Shaping a nanobody against an ADF-H domain

How does a binder cover an oily patch that has positive charges right beside it? That is the problem posed by this site on an ADF-H domain-containing protein from Pentapetalae. A helix presents valine, methionine and alanine among arginines and lysines, so a partner meets both groups that favor burial and groups that need water or a polar companion.

The target sequence is: MAVHDDCKLRFQDLKSKRSYRFILFKIEQQQVVVDKLGEPTESYDDFMASFPADECRYAVYDFDFTTEENCQKSKIYFVAWSPDTSRVRMKMVYASSKDRFKRELDGIQVELQATDPSEMSLDIVKTRAL

The starting nanobody is: EVQLVESGGGLVQPGGSLRLSCAASGFISSDKSMSWVRQAPGKGLEWVATIDLRTDIPDYVDSVQGRFTISRDNAKKSLYLQMNSLRAEDTAVYYCARLKFGMTGRPFIVLKRGQGTLVTVSS

The two are predicted to dock like this:
């Protein structure tokens, strides 16, 4: 499995420049590529709506929050989306490729694995932010 | 106490056919999918086919596509694998299984399987 150069470039834009709220990635022809770039103004609901119901994806999400001490912070989440209705062979490809791809993205702080939207709800994201 | 019992294996010549059966003794509570996996001598488990129990949509490993057919009979709580145009490389112990697919670093995890049924394809 290869990683297209755009994956790291756009991830760096998200991390360093905050140019995107989220990025979706897909595997095409044994290569991970950028699928969608989420604008900074898009909501978490927009992020969730971007996942296809019957295909696997990887994603990163730049989650902004305020601590109890009123400090503005962010955490970068990695989401591994593997819906029950997706093709079995694709579930297997994404499962075996995940750790290799994650290593290409320096600065991931939280990983979520989801087979349906309830496993990546905003409540779960907030809880994992500490 | 759900158990999966495979049957229908045997010795067959190349180009022949066999039909494997899997019976659930007890109650299967999963509504998602059922699978066949196989293990050739000296090799690890290989995924063969899965059927979605809600839609009856099947999926197959490339090497068996067009030759094998997975099906089920909901009333009999049975899963089947029709194997046609058998080849020597299909020789393996075949298992009926419930699998978990997910982002675990492995292609799949076996949640439940039977004891298997041996298929030998030889001249």
């Amino acid at each position: 499995m290869a990683v297209h150069d755009d994956c790291k470039l756009r991830f760096q834009d998200l991390k360093s420049k905050r140019s995107y709220r989220f990025i979706l990635f897909k595997i095409e022809q044994q290569q991970v590529v950028v699928d969608k770039l989420g604008e900074p103004t898009e909501s978490y609901d927009d992020f969730m709506a971007s996942f296809p119901a019957d295909e696997c994806r990887y994603a990163v999400y730049d989650f902004d929050f305020t601590t109890e001490e009123n400090c503005q912070k962010s955490k970068i989440y990695f989401v591994a989306w593997s819906p029950d209705t997706s093709r079995v062979r694709m579930k297997m490809v994404y499962a075996s490729s995940k750790d290799r791809f994650k290593r290409e993205l320096d600065g991931i702080q939280v990983e979520l694995q989801a087979t349906d939207p309830s496993e990546m709800s905003l409540d779960i994201v907030k809880t994992r932010a500490l | 106490e759900v158990q999966l019992v495979e049957s229908g294996g045997g010795l067959v010549q190349p180009g022949g056919s066999l039909r494997l059966s899997c019976a659930a003794s007890g109650f299967i509570s999963s509504d998602k999918s059922m699978s066949w996996v196989r293990q050739a001598p000296g090799k690890g488990l290989e995924w063969v086919a899965t059927i979605d129990l809600r839609t009856d949509i099947p999926d197959y490993v490339d090497s068996v596509q067009g030759r094998f057919t997975i099906s089920r009979d909901n009333a009999k709580k049975s899963l089947y694998l029709q194997m046609n145009s058998l080849r020597a490389e299909d020789t393996a112990v075949y298992y009926c299984a419930r699998l978990k697919f997910g982002m675990t670093g492995r292609p799949f995890i076996v949640l439940k399987r039977g004891q298997g049924t041996l298929v030998t394809v030889s001249s």

Residues are numbered sequentially along each chain, not by an antibody scheme. All structures and binding effects here come from a computer model's assessment, not from measurement.

At the start, the nanobody's framework Trp47, CDR2 Thr50 and CDR3 Phe101, Pro107 and Phe108 gather around target Val88 and Met92. Binder Met103 reaches toward the neighboring strands. Binder Asp59, Asp62 and Lys32 form salt bridges with target Arg87, Arg89 and Asp84, respectively. Each trial is made from, and compared with, the best design so far, called the baseline.

What happens when CDR3 takes Phe101Pro and Gly102Ala together? The pair is predicted to impair binding. In the baseline, Phe101 lies against target Val88, Lys91 and Met92, while Gly102 grazes target Ser82 and Ala95. The model cannot place the variant reliably, so its contacts are unknown. Proline removes a broad aromatic surface and restricts the backbone, a plausible cost, though the alanine may also contribute.

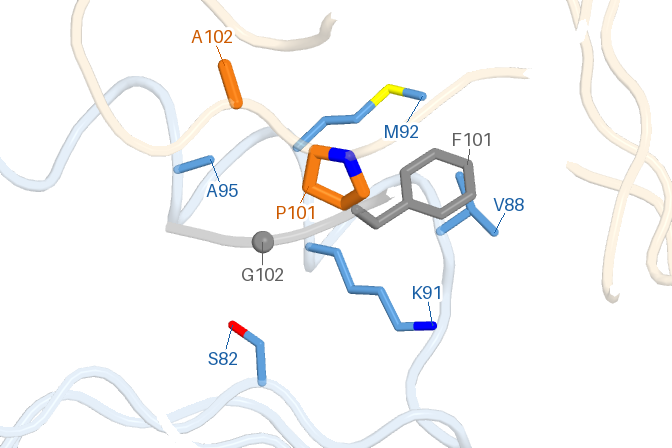
Phe101Pro and Gly102Ala near target Val88, Lys91, Met92 and Ala95, with old side chains in gray, new ones in orange and target residues in blue. Dashes in these pictures mark polar contacts in a single prediction; only those that persist from model to model count as bonds in the text.

How does Met103Leu, also in CDR3, fare? It is predicted to be tolerated, with binding about unchanged. Methionine rests against target Ala80, Ser82, Tyr94 and Gln113, and its backbone makes a hydrogen bond to Gln113. Leucine keeps that bond and leans on target Gln113 and Thr115. One nonpolar side chain apparently substitutes for another by finding different neighbors, but without a gain, methionine stays.

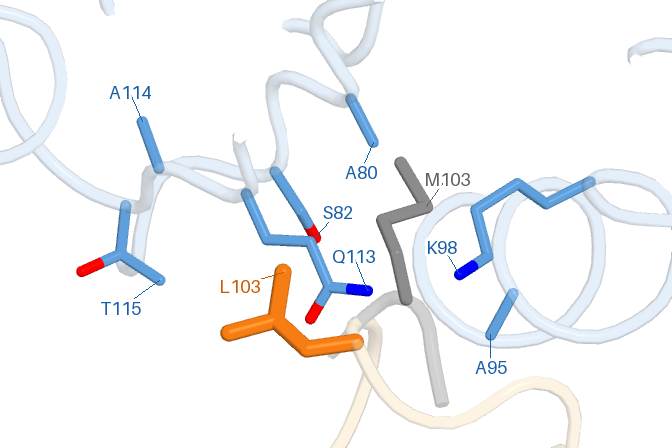
Met103Leu among target Ala80, Ser82, Gln113 and Thr115.

What about Met103Tyr combined with Phe108Leu, further along the loop? This variant is predicted to bind more weakly. It alters both the methionine beside the target's strands and the ring that covers target Met92, and no dependable bound arrangement emerges. Tyrosine may be too bulky and rigid, or leucine too small, but the trial cannot separate the two.

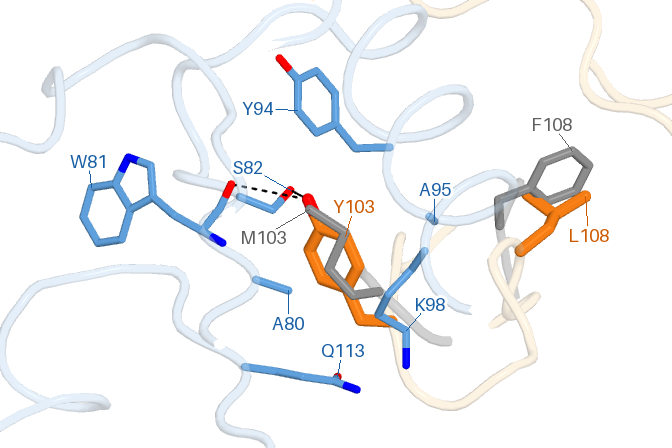
Met103Tyr and Phe108Leu, with target residues including Ala80, Trp81, Tyr94 and Gln113.

Does Leu53Phe in CDR2 make a difference? By the model, the nanobody is about as likely to bind as before. Neither leucine nor phenylalanine holds a lasting contact with the target. A larger hydrophobic group generally helps only when it has something to cover, which may explain the neutral result. The baseline keeps leucine.

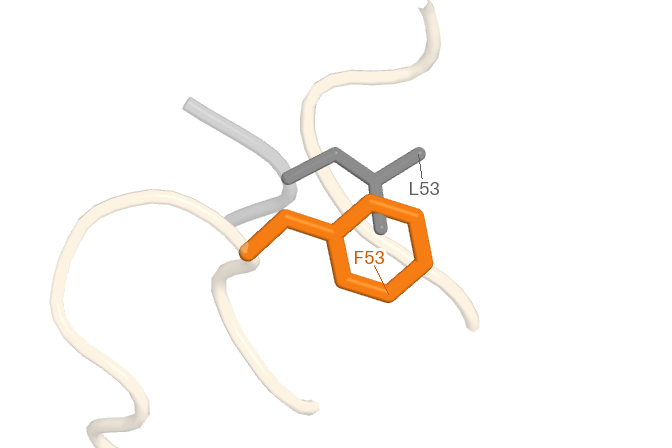
Leu53Phe, with no target residue near enough to be drawn.

What follows from Asp59Asn in CDR2? The replacement is expected to reduce affinity. Asp59 pairs with the charge of target Arg87, sits against target Val88 and forms a hydrogen bond to its backbone. Asparagine has nearly the same shape but no charge, and with it the nanobody's placement becomes uncertain. The likely lesson is that the negative charge matters here.

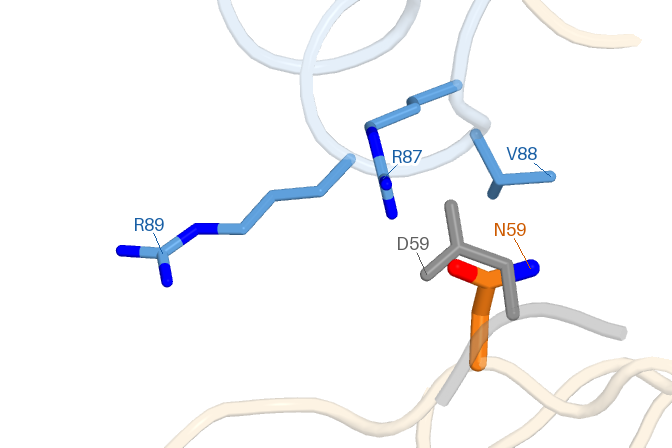
Asp59Asn beside target Arg87, Val88 and Arg89.

And if Asp59Pro comes with Arg106Phe in CDR3? The combination is predicted to be damaging. Proline can supply neither the salt bridge nor the side-chain hydrogen bond of aspartate, whereas Arg106 only brushes target Ala95 to begin with. The model settles on no trustworthy complex. Losing the carboxylate would fit the previous trial, although an effect of the phenylalanine cannot be excluded.

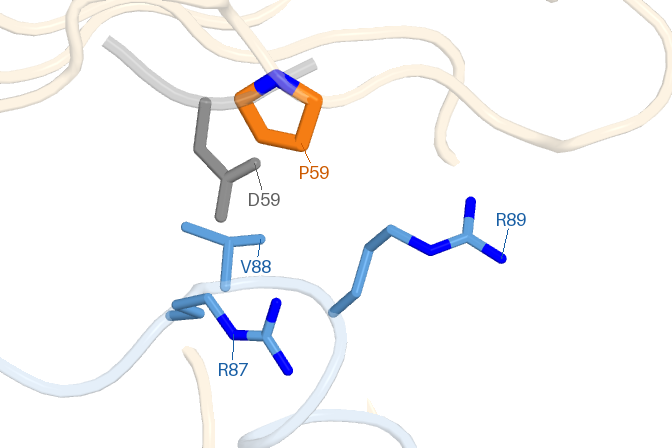
Asp59Pro with target Arg87, Val88 and Arg89.

What does the nanobody make of Pro58Ile in CDR2 and Gly105Pro in CDR3? Together they are predicted to improve binding, and both enter the baseline. Pro58 has no stable contact, but the backbone of Ile58 forms a hydrogen bond to target Arg87. Proline lacks a backbone NH and limits local shape, so removing it may let this stretch engage. Pro105, meanwhile, gives up glycine's faint contacts with target Ala95 and Ser96.

Nearby, binder Ile57 now meets target Arg87, and binder Asp59 meets target Arg89. The salt bridge from binder Lys32 to target Asp84 disappears, as does the backbone hydrogen bond from binder Tyr60 to target Arg89. The visible gains lie in CDR2, but the credit belongs to the pair.

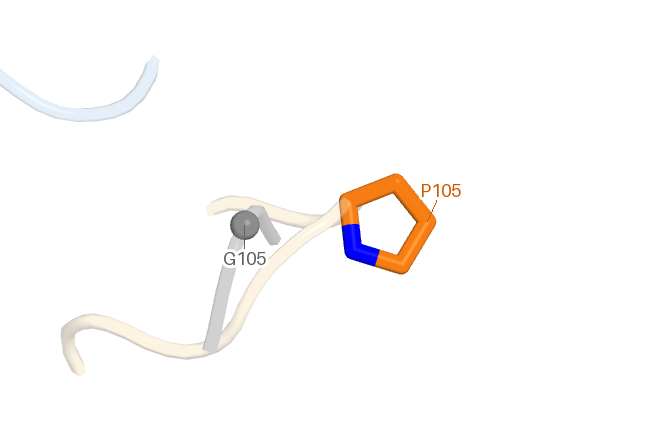
Gly105Pro, with the old binder laid onto the new pose and no target residue in drawing range.

How do Ile57Thr in CDR2 and Pro107Gly in CDR3 compare with that baseline? They are expected to enhance affinity, and both are carried forward. Threonine keeps isoleucine's contact with target Arg87, and its more polar side chain may suit that charged neighbor. Where Pro107 presses on target Met92, glycine only skims Met92 and Ala95, while binder Met103 gains contact with target Lys98. A more flexible CDR3 may settle better, though neither replacement is tested alone.

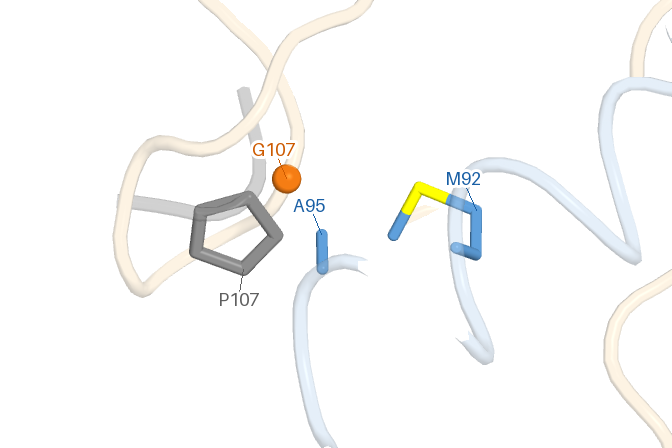
Pro107Gly next to target Met92 and Ala95.

What is the effect of Asp59Glu, which lengthens the acidic side chain by one carbon? The variant is less likely to bind, by the model. Glutamate preserves the salt bridge to target Arg87 and the hydrogen bond to the Val88 backbone, but loses contact with target Arg89, as does binder Trp47. Binder Thr57 and Ile58 also let go of Arg87. The extra length seems to satisfy the charge at the expense of the surrounding fit, so aspartate remains.

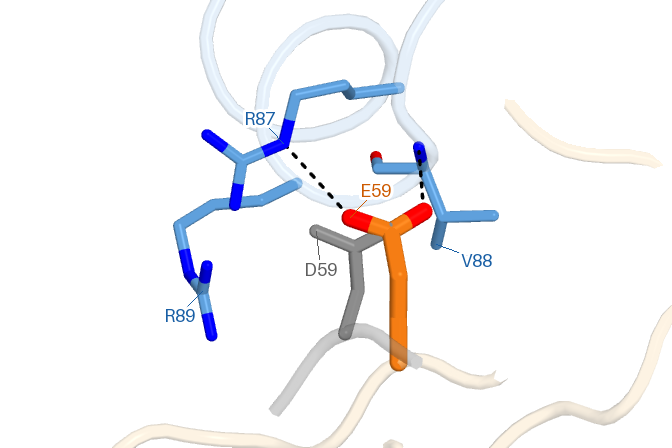
Asp59Glu alongside target Arg87, Val88 and Arg89.

Where do Phe101Lys and Met103Tyr take the design? They are predicted to impair binding severely, and the model finds no convincing way to dock the variant. Lysine puts a positive charge where a ring had covered target Val88, Met92 and the likewise positive Lys91. Tyrosine replaces a flexible chain now fitted among target Ala80, Tyr94, Ala95, Lys98 and Gln113. Either mismatch could contribute.

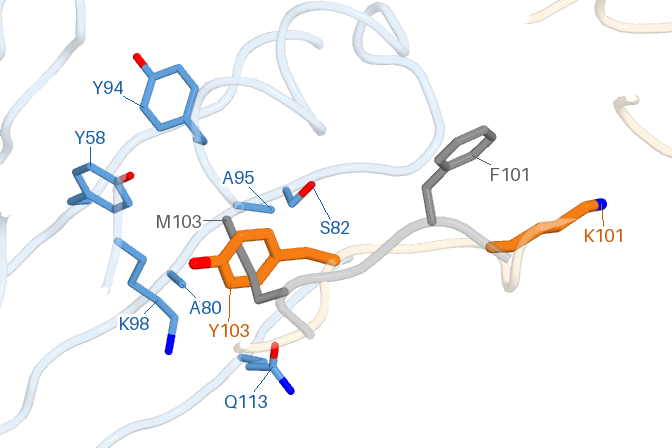
Met103Tyr and Phe101Lys, with target residues including Tyr58, Ala80, Tyr94 and Lys98.

What comes of pairing Ile58Thr in CDR2 with Thr104Gly in CDR3? The nanobody is predicted to bind more weakly. Position 58 loses its backbone hydrogen bond to target Arg87, while position 104 stays in marginal contact with target Ala95. The whole binder shifts, separating its Trp47, Thr50 and Thr57 from target Arg89, Val88 and Arg87, respectively. Threonine has the same backbone groups as isoleucine, so the lost bond probably reflects altered positioning, which either replacement might cause.

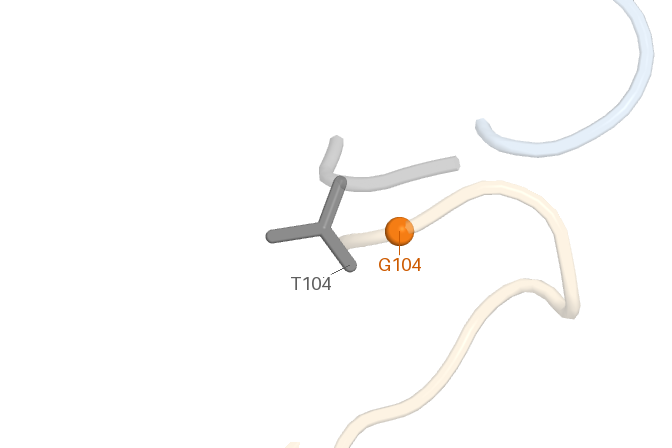
Thr104Gly, with no target residue close enough to appear.

How does CDR3 respond to two branched hydrophobic residues, Phe101Val and Met103Ile? This pair is expected to reduce affinity. Valine still reaches target Val88, Lys91 and Met92, though it has less surface to offer than phenylalanine. Isoleucine keeps only a glancing contact with target Gln113 in place of methionine's broad set of neighbors. The result suggests that reach and shape matter as well as oiliness.

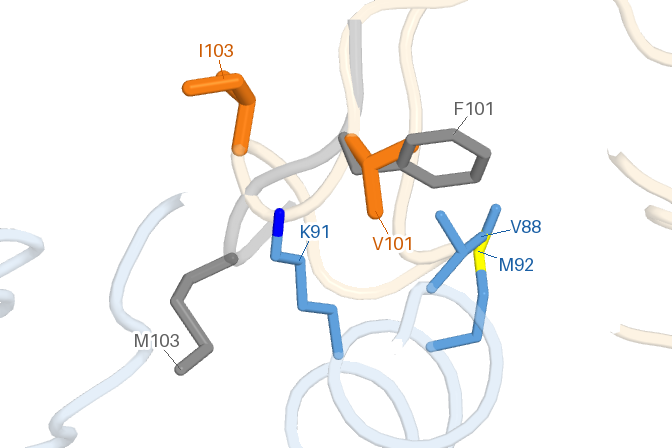
Met103Ile and Phe101Val, with the old binder laid onto the new pose and target Val88, Lys91 and Met92 drawn.

What if Thr50Val in CDR2 accompanies Phe108Leu? The combination is predicted to be highly damaging. In the baseline, these positions lie against target Val88 and Met92, respectively, and the variant's placement is too uncertain to read. Valine swaps threonine's hydroxyl for a methyl group, and leucine removes an aromatic ring. Phe108Leu has now appeared in two unfavorable pairs, which casts suspicion on it without isolating it.

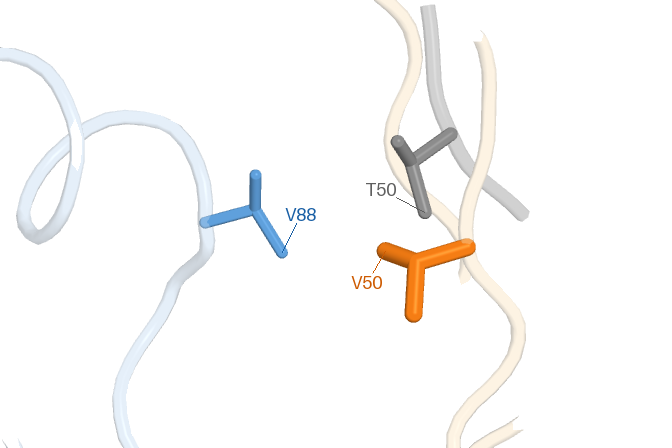
Thr50Val beside target Val88.

What does Thr50Arg do by itself? It is expected to reduce affinity sharply. Arginine still touches target Val88 and adds hydrogen bonds to the backbone of target Asp84 and Ser86, while binder Lys100 gains a salt bridge with target Glu119. However, the new positive charge lies close to target Lys91. Binder Asp59 also loses its hydrogen bond to Val88, and both it and Trp47 part from target Arg89. Repulsion and crowding plausibly outweigh the added bonds.

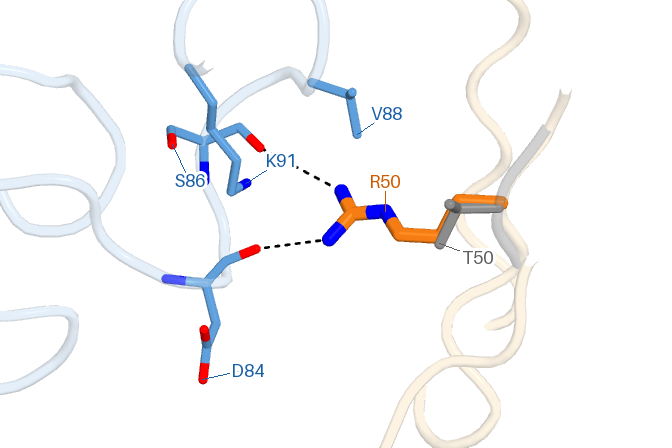
Thr50Arg near target Asp84, Ser86, Val88 and Lys91, with the old binder laid onto the new pose.

Does Gly102Thr in CDR3 change anything? The variant is predicted to bind far more tightly, and it becomes the baseline. Glycine and threonine both make only slight contact with target Ala95, so the contacts do not explain the gain. One possibility is that threonine limits the loop's freedom between binder Phe101 and Met103, helping to hold them in place.

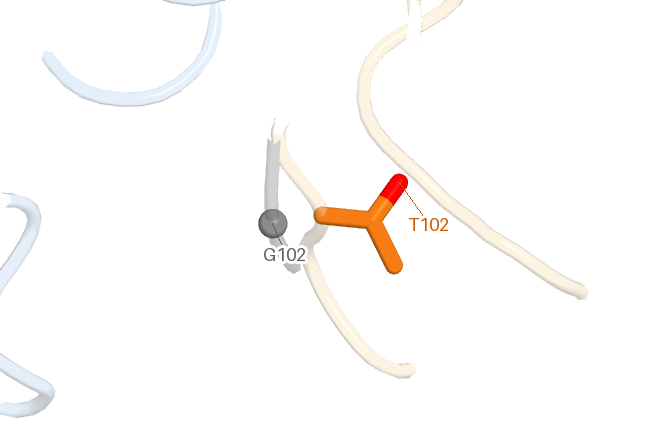
Gly102Thr, with no target residue within drawing distance.

What happens with Ile28Thr in CDR1 and Gly107Pro, which restores the earlier proline? By the model, this design is much less likely to bind. Position 28 has no persistent target contact in either form. Proline regains its hold on target Met92, and binder Met103 adds contact with target Ser82 and a backbone hydrogen bond to Gln113. These gains do not account for the outcome. Strain in CDR3 or a disturbance of CDR1 is conceivable, and neither replacement is kept.

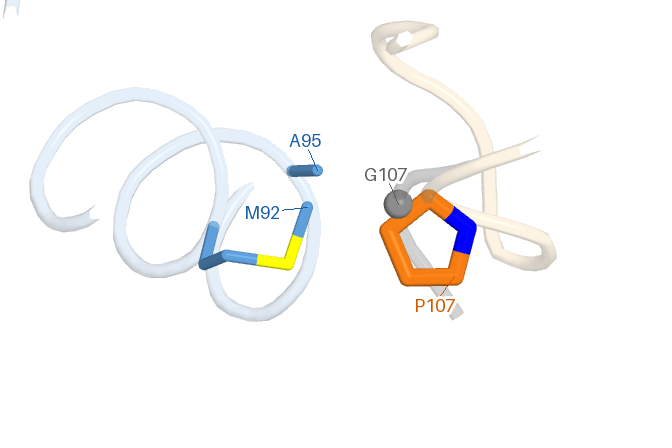
Gly107Pro near target Met92 and Ala95.

How is Thr104Asn in CDR3 received? It is predicted to be tolerated, with no clear gain or loss. Both small polar side chains merely graze target Ala95, so the interface probably has little means of telling them apart. Threonine stays in the baseline.

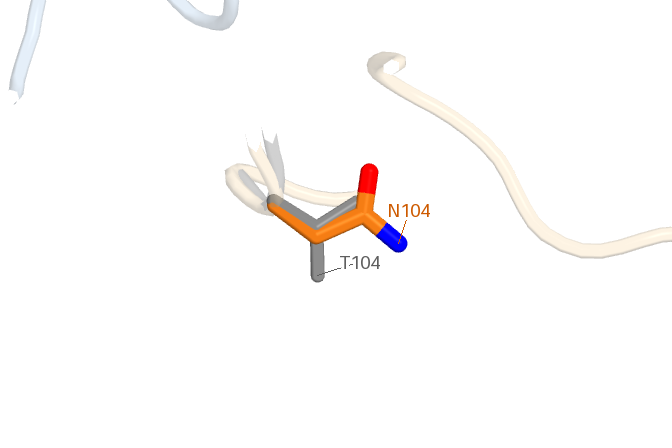
Thr104Asn, with no target residue near enough to show.

What results from Phe108Asn in CDR3? This single replacement is predicted to impair binding greatly. Phenylalanine sits firmly against target Met92, whereas asparagine hardly reaches it. An aromatic ring is a good partner for methionine's polarizable sulfur and nonpolar carbons, and a short polar amide probably cannot stand in for it. That reading also fits both trials containing Phe108Leu.

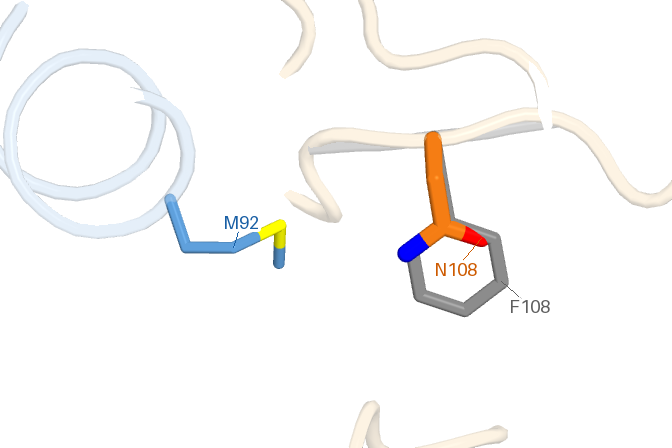
Phe108Asn beside target Met92.

The best design overall is the baseline established by Gly102Thr, which also carries Ile57Thr, Pro58Ile, Gly105Pro and Pro107Gly. It is predicted to bind far more tightly than the starting nanobody, and the model is confident of its interface.

Its sequence is: EVQLVESGGGLVQPGGSLRLSCAASGFISSDKSMSWVRQAPGKGLEWVATIDLRTDTIDYVDSVQGRFTISRDNAKKSLYLQMNSLRAEDTAVYYCARLKFTMTPRGFIVLKRGQGTLVTVSS

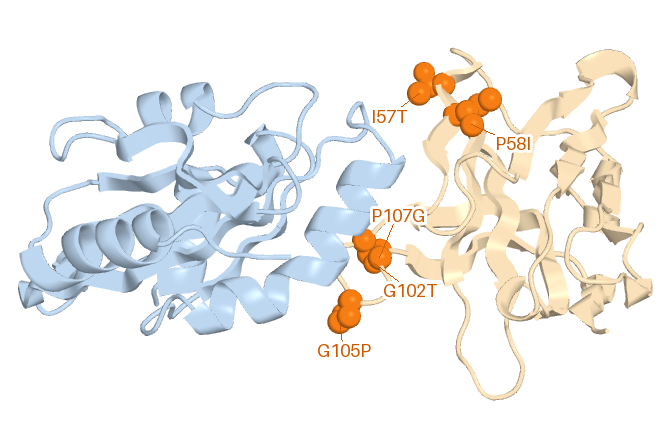
The whole final complex, with the target in pale blue, the binder in pale orange and side chains that differ from the start as orange spheres.

What, then, does this target want from a binder? The predictions favor an aromatic cover over target Val88 and Met92, supplied by binder Trp47, Phe101 and Phe108, with a small threonine at position 50. The evidence for a ring is most direct at position 108. Toward the target's strands, they favor methionine at binder position 103, with leucine tolerated. Tyrosine and isoleucine there appear only in unfavorable pairs.

At the charged edge, the predictions favor binder Asp59 facing target Arg87, where both charge and short length seem to matter. Binder Thr57 and the backbone of Ile58 engage the same arginine, and binder Asp62, which no trial varies, pairs with target Arg89. Within CDR3, threonine at position 102 is strongly favored despite its scant contact, while Pro105 and Gly107 are supported only as members of pairs.

The changes to avoid, by the model, are neutralizing or lengthening binder Asp59, bringing a bulky positive side chain close to target Lys91, and trading the CDR3 rings for smaller or polar groups. Extra contacts alone are no assurance of better predicted binding, so each replacement is best judged by its effect on the whole interface.